Side-chain swaps in a nanobody designed against Halomarina CutA

The target is the divalent-cation tolerance protein CutA from Halomarina, or possibly one domain of it. The site is mostly helical, with many acidic side chains among a few hydrophobic ones. All structures and outcomes here come from computer prediction, and no binding has been measured.

Target sequence: MTHIAVEIGTPDEREAEDISMALVEERLVAGTRLTSGPSHYHWEGAVYDEEYCSITAFTLEEHFEALCEVVRDLHSDDLPGITYTDIDGTDEFLQWITDETR

Starting nanobody (VHH): QVQLVESGGGLVQPGGSLRLSCAASGFTDSTRALGWFRQDPGKEREFVAALYVLVDKPAYADSVKGRFTISRDNAKNTLYLQMNNPKPEDTAVYYCARGYSIYKVRSAEGYDYWGQGTQVTVSS

Predicted starting complex, target first:
Amino acid sequence: MTHIAVEIGTPDEREAEDISMALVEERLVAGTRLTSGPSHYHWEGAVYDEEYCSITAFTLEEHFEALCEVVRDLHSDDLPGITYTDIDGTDEFLQWITDETR
Amino acid sequence: QVQLVESGGGLVQPGGSLRLSCAASGFTDSTRALGWFRQDPGKEREFVAALYVLVDKPAYADSVKGRFTISRDNAKNTLYLQMNNPKPEDTAVYYCARGYSIYKVRSAEGYDYWGQGTQVTVSS
């Protein structure tokens, strides 16, 4: 059982909110945190300077593939940024992630 | 008891159009996914389209993207599949489905209730 923090980039706040609520409602994640700010990235031979949103979601590695299917269906970008990091934490918080997912 | 009844199937010419309807005995507050699948005899049900209910966003199989449109009318408790520019390979029995979860909406196992199906035949 591996606890993970997933990062999902979206182009705007409405899309981030829709994806976040869908994932939490389905218990594919225990909870999310949304942030937004300036972003710089390469795309099709140019560098872009745009506001971008990030969803941090806490879940188990076993839910990652199902999470990706939902995100790809709801996301407007052809190549959504979806990454994760294994996490450690307090026993009670890690247990909460386990208890509140699927 | 949830009941799903498909209608609107029949014979259609390539390049024409057809609209399938799926009447439900109540889309409840617990509904999260609505889908259309199709099946040839002796084969597994194949995903066609799904609707993520809470965000009202569709997903499509690559083979139908740009040609088919899934939609619903909550006032009439009806799910639709608009089939534009159908091809002979679209010939199948079409099933509507309802799920309480968006887990695996592109797979038949993700759905809890199924209709009896309606035949669509695209002339060759």

Residues are numbered sequentially along each chain, with no antibody numbering scheme. One helical stretch of the target contributes Glu15, Asp18, Met21, Ala22, Glu25 and Glu26, and another contributes Ala66, Glu69, Val70, Asp73 and Leu74. Its Leu28 and Arg102 lie in loops.

The starting nanobody meets this surface with Arg32 in CDR1, with Tyr52, Leu54, Val55, Lys57 and Ala59 in CDR2, and with Ser101, Ile102, Tyr103, Val105 and Arg106 in CDR3. Every swap is in the nanobody, and each variant is made from the best design so far and compared with it.

1. Arginine in place of Ser107, in CDR3, ranks worse. The serine has no lasting contact with the target, and with arginine the complex cannot be modelled reliably. Extra positive charge looks reasonable for an acidic site, and the contacts do not explain the drop. The starting design stays.

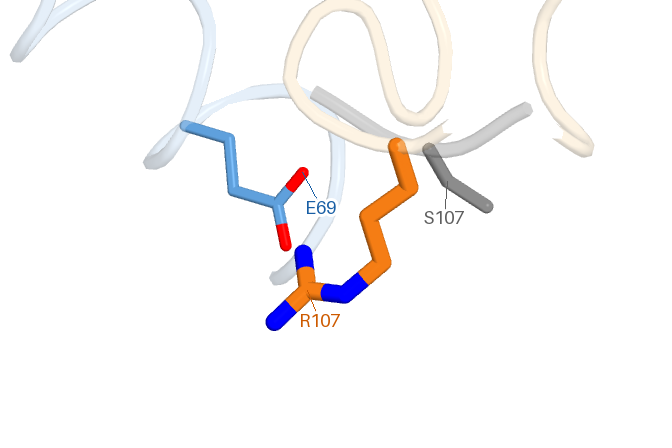
Arginine in place of Ser107 with the target's Glu69; in the close-ups, the old side chain is gray, the new one orange and the target's residues blue. Only one of the repeated predictions is pictured each time, with dashes for its possible hydrogen bonds; the discussion ignores those that don't recur across predictions.

2. Valine in place of Tyr103, in CDR3, gives a better predicted binder. The tyrosine lies against the target's Leu28, Ala66 and Arg102, while valine keeps only Leu28. The nanobody's Arg106 also stops resting against the target's Glu69. Since the design improves while giving up contacts, a compact hydrophobic group may fit beside Leu28 more comfortably than a large ring. Val103 is carried forward.

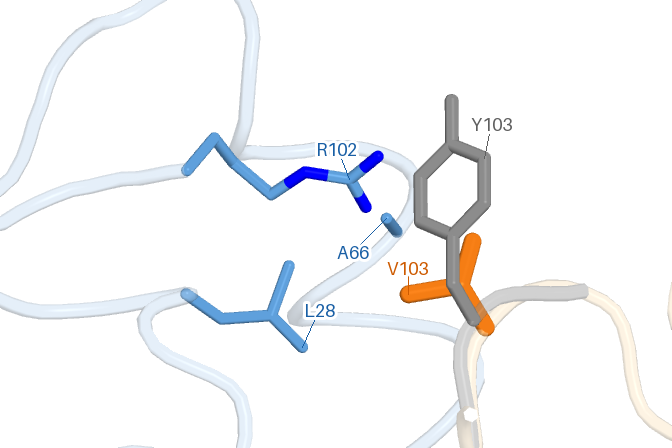
Valine in place of Tyr103, with the target's Leu28, Ala66 and Arg102.

3. Arginine in place of Leu54, in CDR2, scores far below the best design so far. Leucine rests against the target's Glu25, so a salt bridge might seem within reach, but the variant has no dependable binding pose. Glutamate has a nonpolar stem as well as a charged tip, and this spot may favor hydrophobic packing. Leu54 stays.

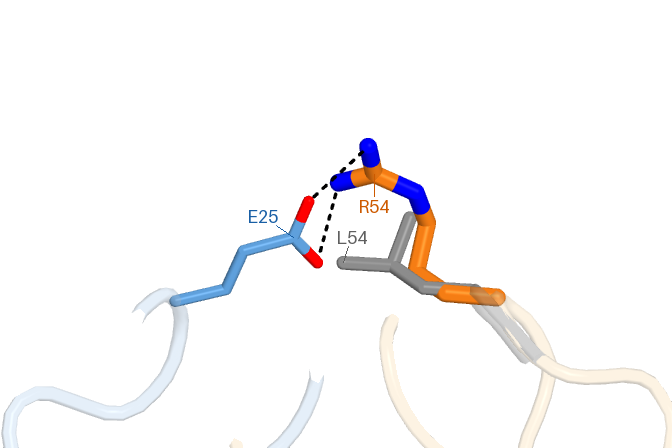
Arginine in place of Leu54, with the target's Glu25.

4. Phenylalanine in place of Tyr52, in CDR2, ranks about the same. Tyrosine lies against the target's Val70, Asp73 and Leu74 and hydrogen-bonds to Asp73. Without the hydroxyl, the ring still meets Asp73 and Leu74 but loses the hydrogen bond and Val70. Nearby, the nanobody's Val55 leaves Leu74 and its Ala59 leaves Asp73. The ring appears to supply most of what matters here. With nothing gained, Tyr52 is retained.

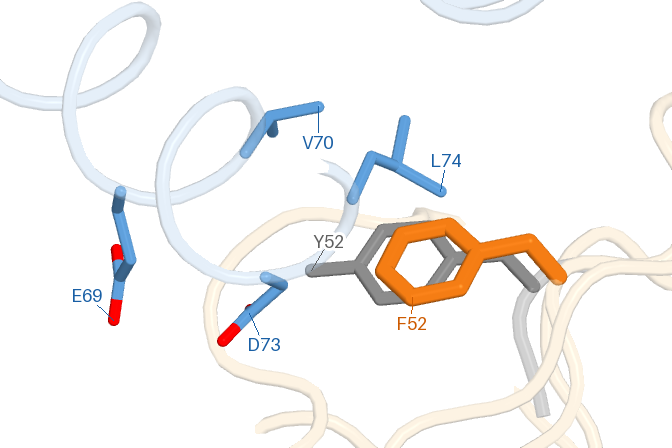
Phenylalanine in place of Tyr52, with the target's Glu69, Val70, Asp73 and Leu74.

5. With asparagine in place of Arg32, in CDR1, the predicted effect is neutral. The arginine forms a salt bridge with the target's Glu25 in the starting design, but by now it only grazes Glu25 and Glu26. Asparagine hydrogen-bonds to Glu26, the nanobody's Leu54 reaches the target's Met21, and the backbone of its Lys104 hydrogen-bonds to Glu69. These additions bring no net benefit, though the tie suggests that the charge at 32 is dispensable. The swap is not kept.

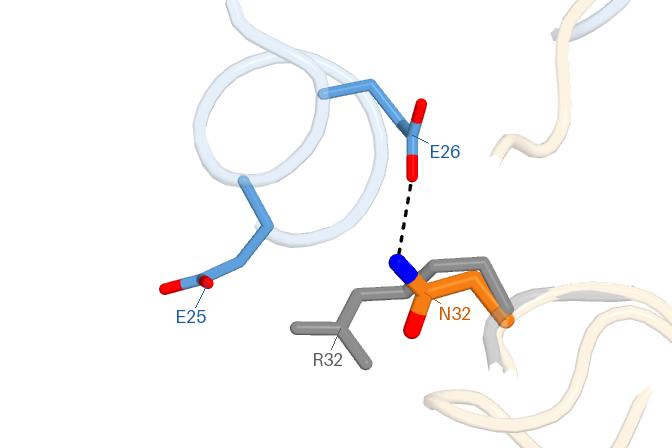
Asparagine in place of Arg32, with the target's Glu25 and Glu26.

6. Tryptophan in place of Ser101, in CDR3, makes a much poorer predicted binder. Serine hydrogen-bonds to the target's Glu26, whereas the tryptophan variant cannot be placed on the target with any certainty. A small hydroxyl suits a close approach to a carboxylate, and the bulky indole probably disrupts that fit. Ser101 remains.

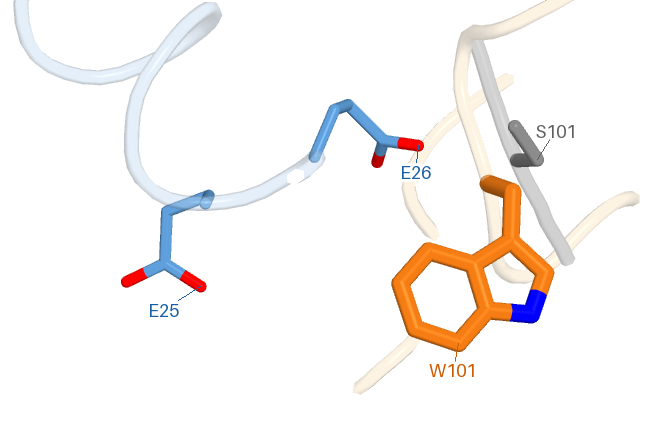
Tryptophan in place of Ser101, with the target's Glu25 and Glu26.

7. Lysine in place of Arg106, in CDR3, underperforms by a wide margin in silico. Arginine forms a salt bridge with the target's Asp73, and lysine yields no trustworthy pose despite carrying the same charge. Arginine's longer reach and flat guanidinium group, which can engage both oxygens of a carboxylate, may be what counts. Arg106 stays.

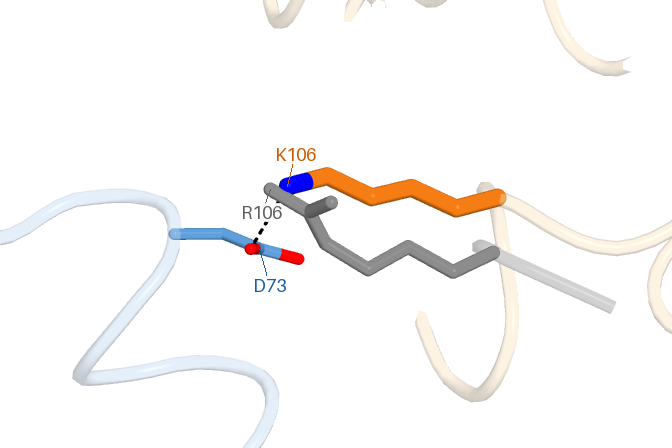
Lysine in place of Arg106, with the target's Asp73.

8. For isoleucine in place of Arg32, the predicted effect is strongly negative. The arginine only brushes the target's Glu25 and Glu26, yet the variant has no reliable pose. Asparagine is tolerated here, so lost charge is an unlikely cause. A branched hydrophobic side chain may sit badly by these glutamates or distort CDR1. The swap is dropped.

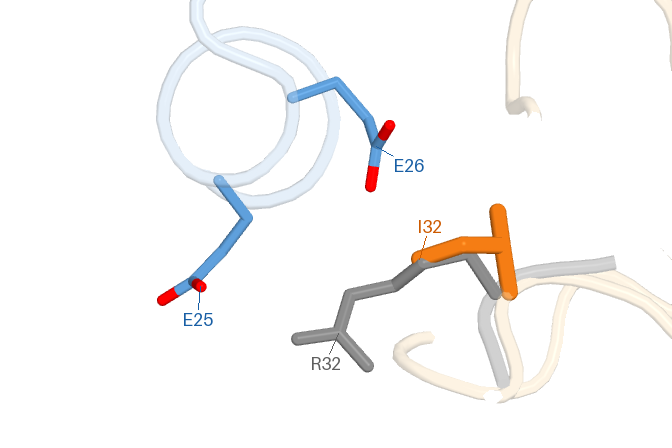
Isoleucine in place of Arg32, with the target's Glu25 and Glu26.

9. Arginine in place of Lys57, in CDR2, together with glycine in place of Lys104, in CDR3, outperforms the best design so far in silico. Lys57 rests against the target's Leu74. Arginine keeps that contact, hydrogen-bonds to the Leu74 backbone and forms a salt bridge with the target's Asp18, linking both helical stretches. Position 104 makes only glancing contact with the target's Glu69 before and after. The salt bridge is a plausible contributor, but glycine could also ease the loop's shape, and neither swap is tested alone. Both are carried forward.

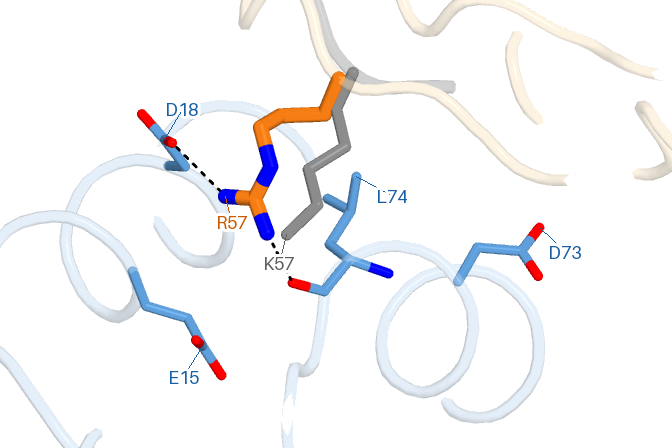
Arginine in place of Lys57, with the target's Glu15, Asp18, Asp73 and Leu74.

10. Asparagine in place of Ala59, in CDR2, ranks far worse. Alanine sits against the target's Asp73, and asparagine hydrogen-bonds to that residue's backbone. Meanwhile the nanobody's Tyr52 loses Val70, its Val55 loses Leu74, and its Arg106 loses the salt bridge with Asp73. The larger side chain seems to win its hydrogen bond by displacing more valuable neighbors. Ala59 is retained.

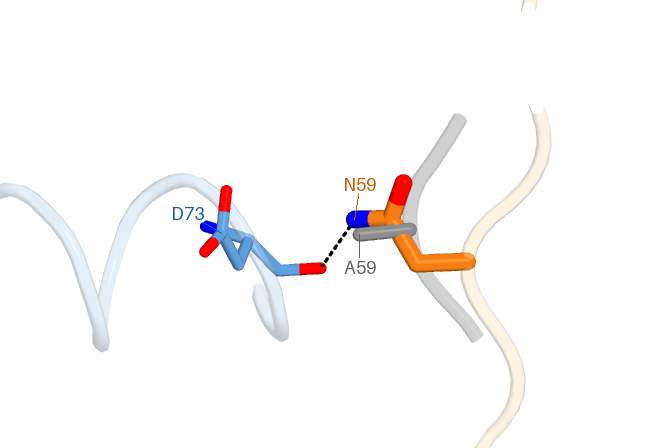
Asparagine in place of Ala59, with the target's Asp73.

11. Aspartate in place of Tyr52 scores far lower. The tyrosine covers the target's Val70, Asp73 and Leu74, and with aspartate no convincing pose emerges. Unlike phenylalanine, this swap removes the ring and puts a negative charge near Asp73, so lost packing and repulsion probably both contribute. Tyr52 stays.

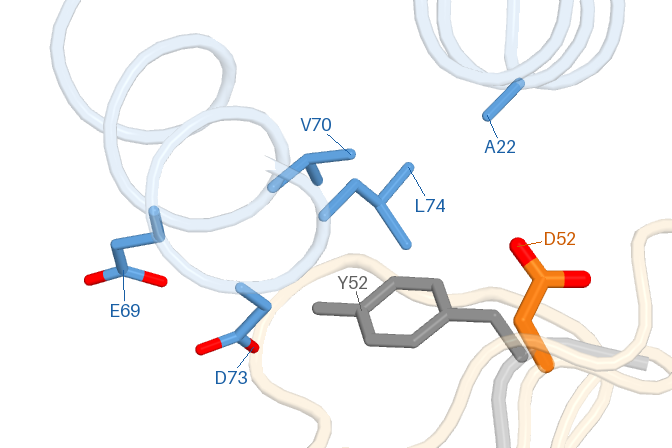
Aspartate in place of Tyr52, with the variant laid onto the earlier design's pose beside the target's Ala22, Glu69, Val70, Asp73 and Leu74.

12. Arginine in place of Ser107, now on a nanobody carrying Arg57, Val103 and Gly104, gives a better predicted binder. Where serine has no consistent contact, arginine forms a salt bridge with the target's Glu69. The same swap ranks worse in variant 1, so its value appears to depend on the surrounding residues. The intervening swaps may position CDR3 so that the arginine can pair up, though which of them matters is unknown. Arg107 is carried forward.

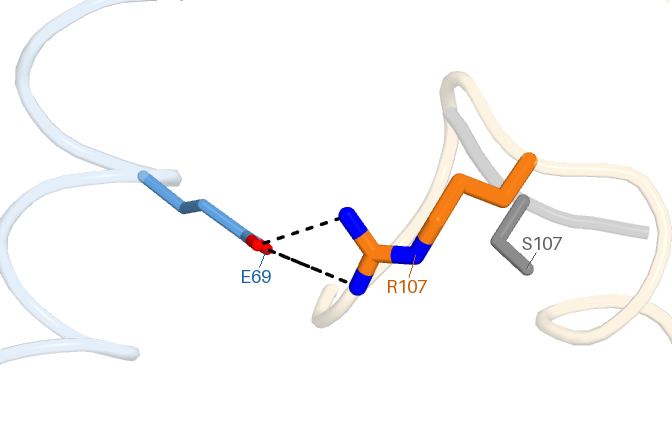
Arginine in place of Ser107, with the target's Glu69.

13. Phenylalanine in place of Tyr52, on this updated design, scores about level. The ring again holds the target's Asp73 and Leu74 while giving up Val70 and the hydrogen bond to Asp73. The nanobody's Val55, Ala59 and Val103 also lose touch with Leu74, Asp73 and Leu28, respectively. The hydroxyl seems to help seat the surrounding residues without much effect on the overall prediction. Tyrosine is kept.

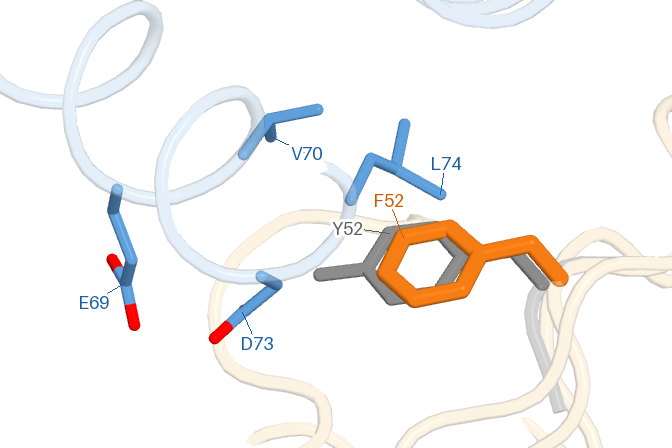
Phenylalanine in place of Tyr52, with the target's Glu69, Val70, Asp73 and Leu74.

14. Lysine in place of Arg106, with Arg107 now next door, is a far poorer predicted binder. Lysine does keep the salt bridge with the target's Asp73, but lacks arginine's packing against that residue. Contact is also lost between the nanobody's Val55, Ala59 and Val103 and the target's Leu74, Asp73 and Leu28. Those same losses cost little in variant 13, which points to arginine's own shape and bonding as the likelier difference. Arg106 remains.

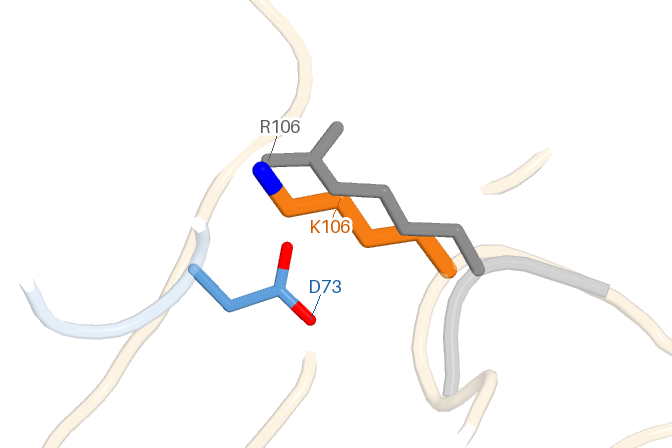
Lysine in place of Arg106, with the target's Asp73.

15. With glycine in place of Arg32, the predicted effect is positive. Arginine is only marginally in touch with the target's Glu25 and Glu26, and glycine makes no lasting contact, but the nanobody's neighboring Thr31 now settles against Glu25. Removing the side chain may give CDR1 the room or flexibility to move closer. That reading also fits the tolerance of polar asparagine and the poor result with rigid, branched isoleucine. Gly32 is carried forward.

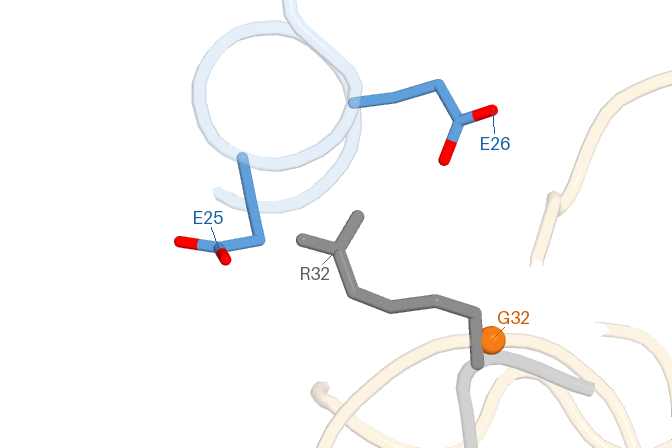
Glycine in place of Arg32, with the target's Glu25 and Glu26.

16. Leucine in place of Asp29, in CDR1, leaves the ranking essentially unchanged. Neither side chain has a steady partner on the target. Removing a negative charge might help against an acidic surface, but this position is probably too far away to matter. Asp29 stays.

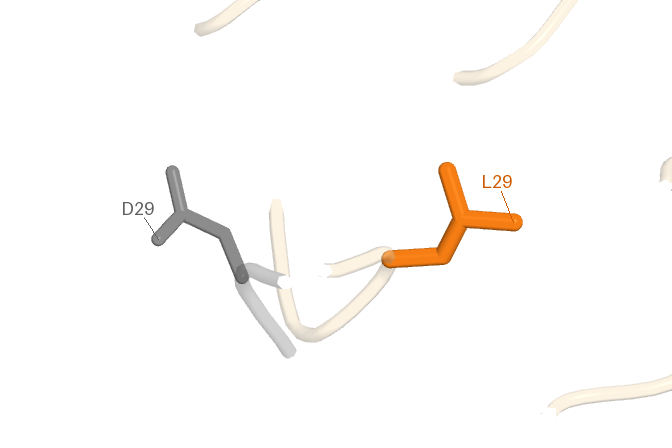
Leucine in place of Asp29, with the old binder laid onto the new pose and no target residue near enough to draw.

17. Glutamine in place of Gly110, in CDR3, performs about equally in silico. Neither residue engages the target, and the loop apparently accepts a side chain here without benefiting from it. Gly110 is retained.

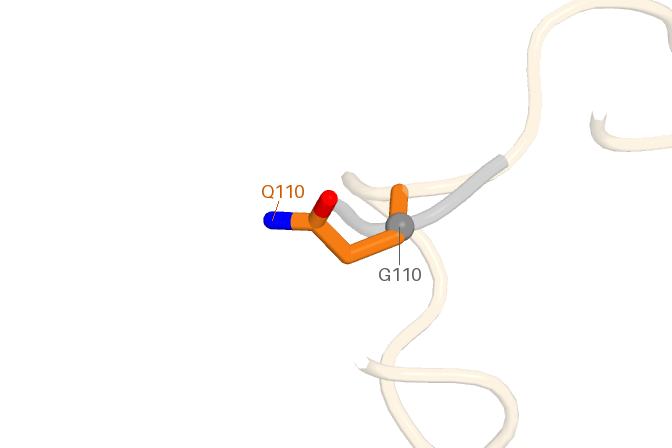
Glutamine in place of Gly110, with no target residue near enough to draw.

18. Phenylalanine in place of Tyr52, combined with alanine in place of Arg106, scores far below the best design so far. Phenylalanine still lies against the target's Asp73 and Leu74, but Asp73 loses both the tyrosine's hydrogen bond and the arginine's salt bridge, and alanine offers no contact in return. The nanobody's Val55 leaves Leu74, its Ala59 leaves Asp73, and its Arg57 no longer hydrogen-bonds to the Leu74 backbone. The earlier single swaps cast more suspicion on losing Arg106, but alanine is not tested alone, so the drop belongs to the pair. Neither is kept.

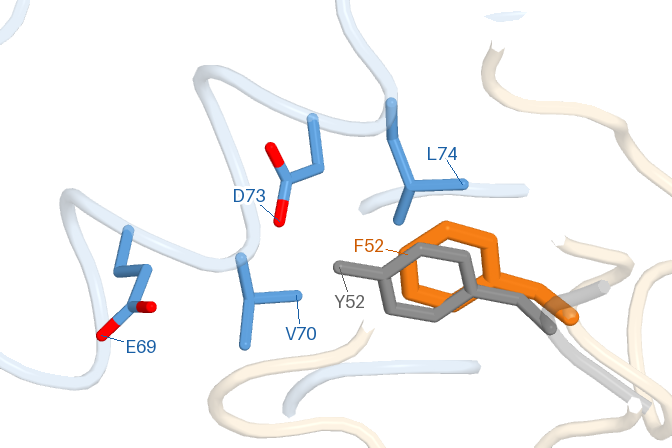
Phenylalanine in place of Tyr52, with the target's Glu69, Val70, Asp73 and Leu74.

The best design overall is variant 15, which carries Gly32, Arg57, Val103, Gly104 and Arg107. It ranks far better than the starting nanobody, and its interface is predicted with confidence.

Final nanobody: QVQLVESGGGLVQPGGSLRLSCAASGFTDSTGALGWFRQDPGKEREFVAALYVLVDRPAYADSVKGRFTISRDNAKNTLYLQMNNPKPEDTAVYYCARGYSIVGVRRAEGYDYWGQGTQVTVSS

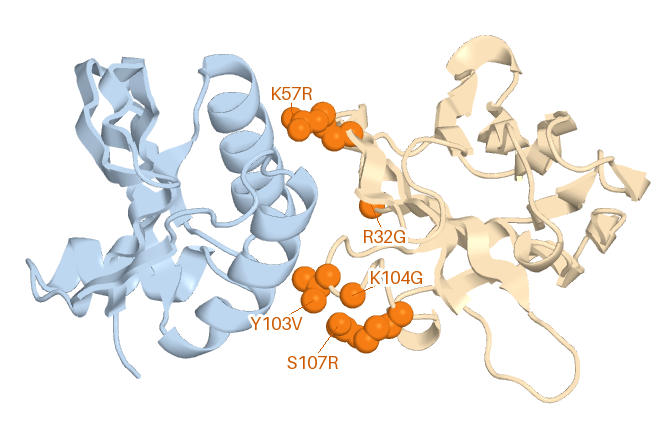
The whole final complex, with the target in pale blue, the nanobody in pale orange and the side chains that differ from the start as orange spheres.

For this target, the predictions favor arginines placed where they can pair with particular carboxylates: the nanobody's Arg106 with Asp73, Arg107 with Glu69, and Arg57 with Asp18. Arg106 has the strongest support, since even lysine is a poor substitute. Arg107 helps only in the later background, and Arg57 is tested only alongside Gly104, whose backbone hydrogen-bonds to Glu69 in the final model.

Around these charges, the predictions favor an aromatic ring at nanobody position 52 against the target's Asp73 and Leu74, and modest hydrophobic side chains elsewhere. Leu54 meets the target's Met21 and Glu25, and Val103 meets Glu26, Leu28 and Ala66. Val55 (against Asp18 and Leu74) and Ile102 (against Ala22, Glu26 and Val70) also contribute contacts but are never varied. Small residues do best at 59 beside Asp73, at 101 where serine hydrogen-bonds to Glu26, and at 32, where glycine accompanies Thr31's approach to Glu25.

The predictions disfavor added bulk at 59 or 101, an acid at 52, arginine at 54 and isoleucine at 32, while the swaps at 29 and 110 make little difference. Even on this acidic surface, an added positive charge or hydrogen bond is expected to help only when it fits the surrounding interface.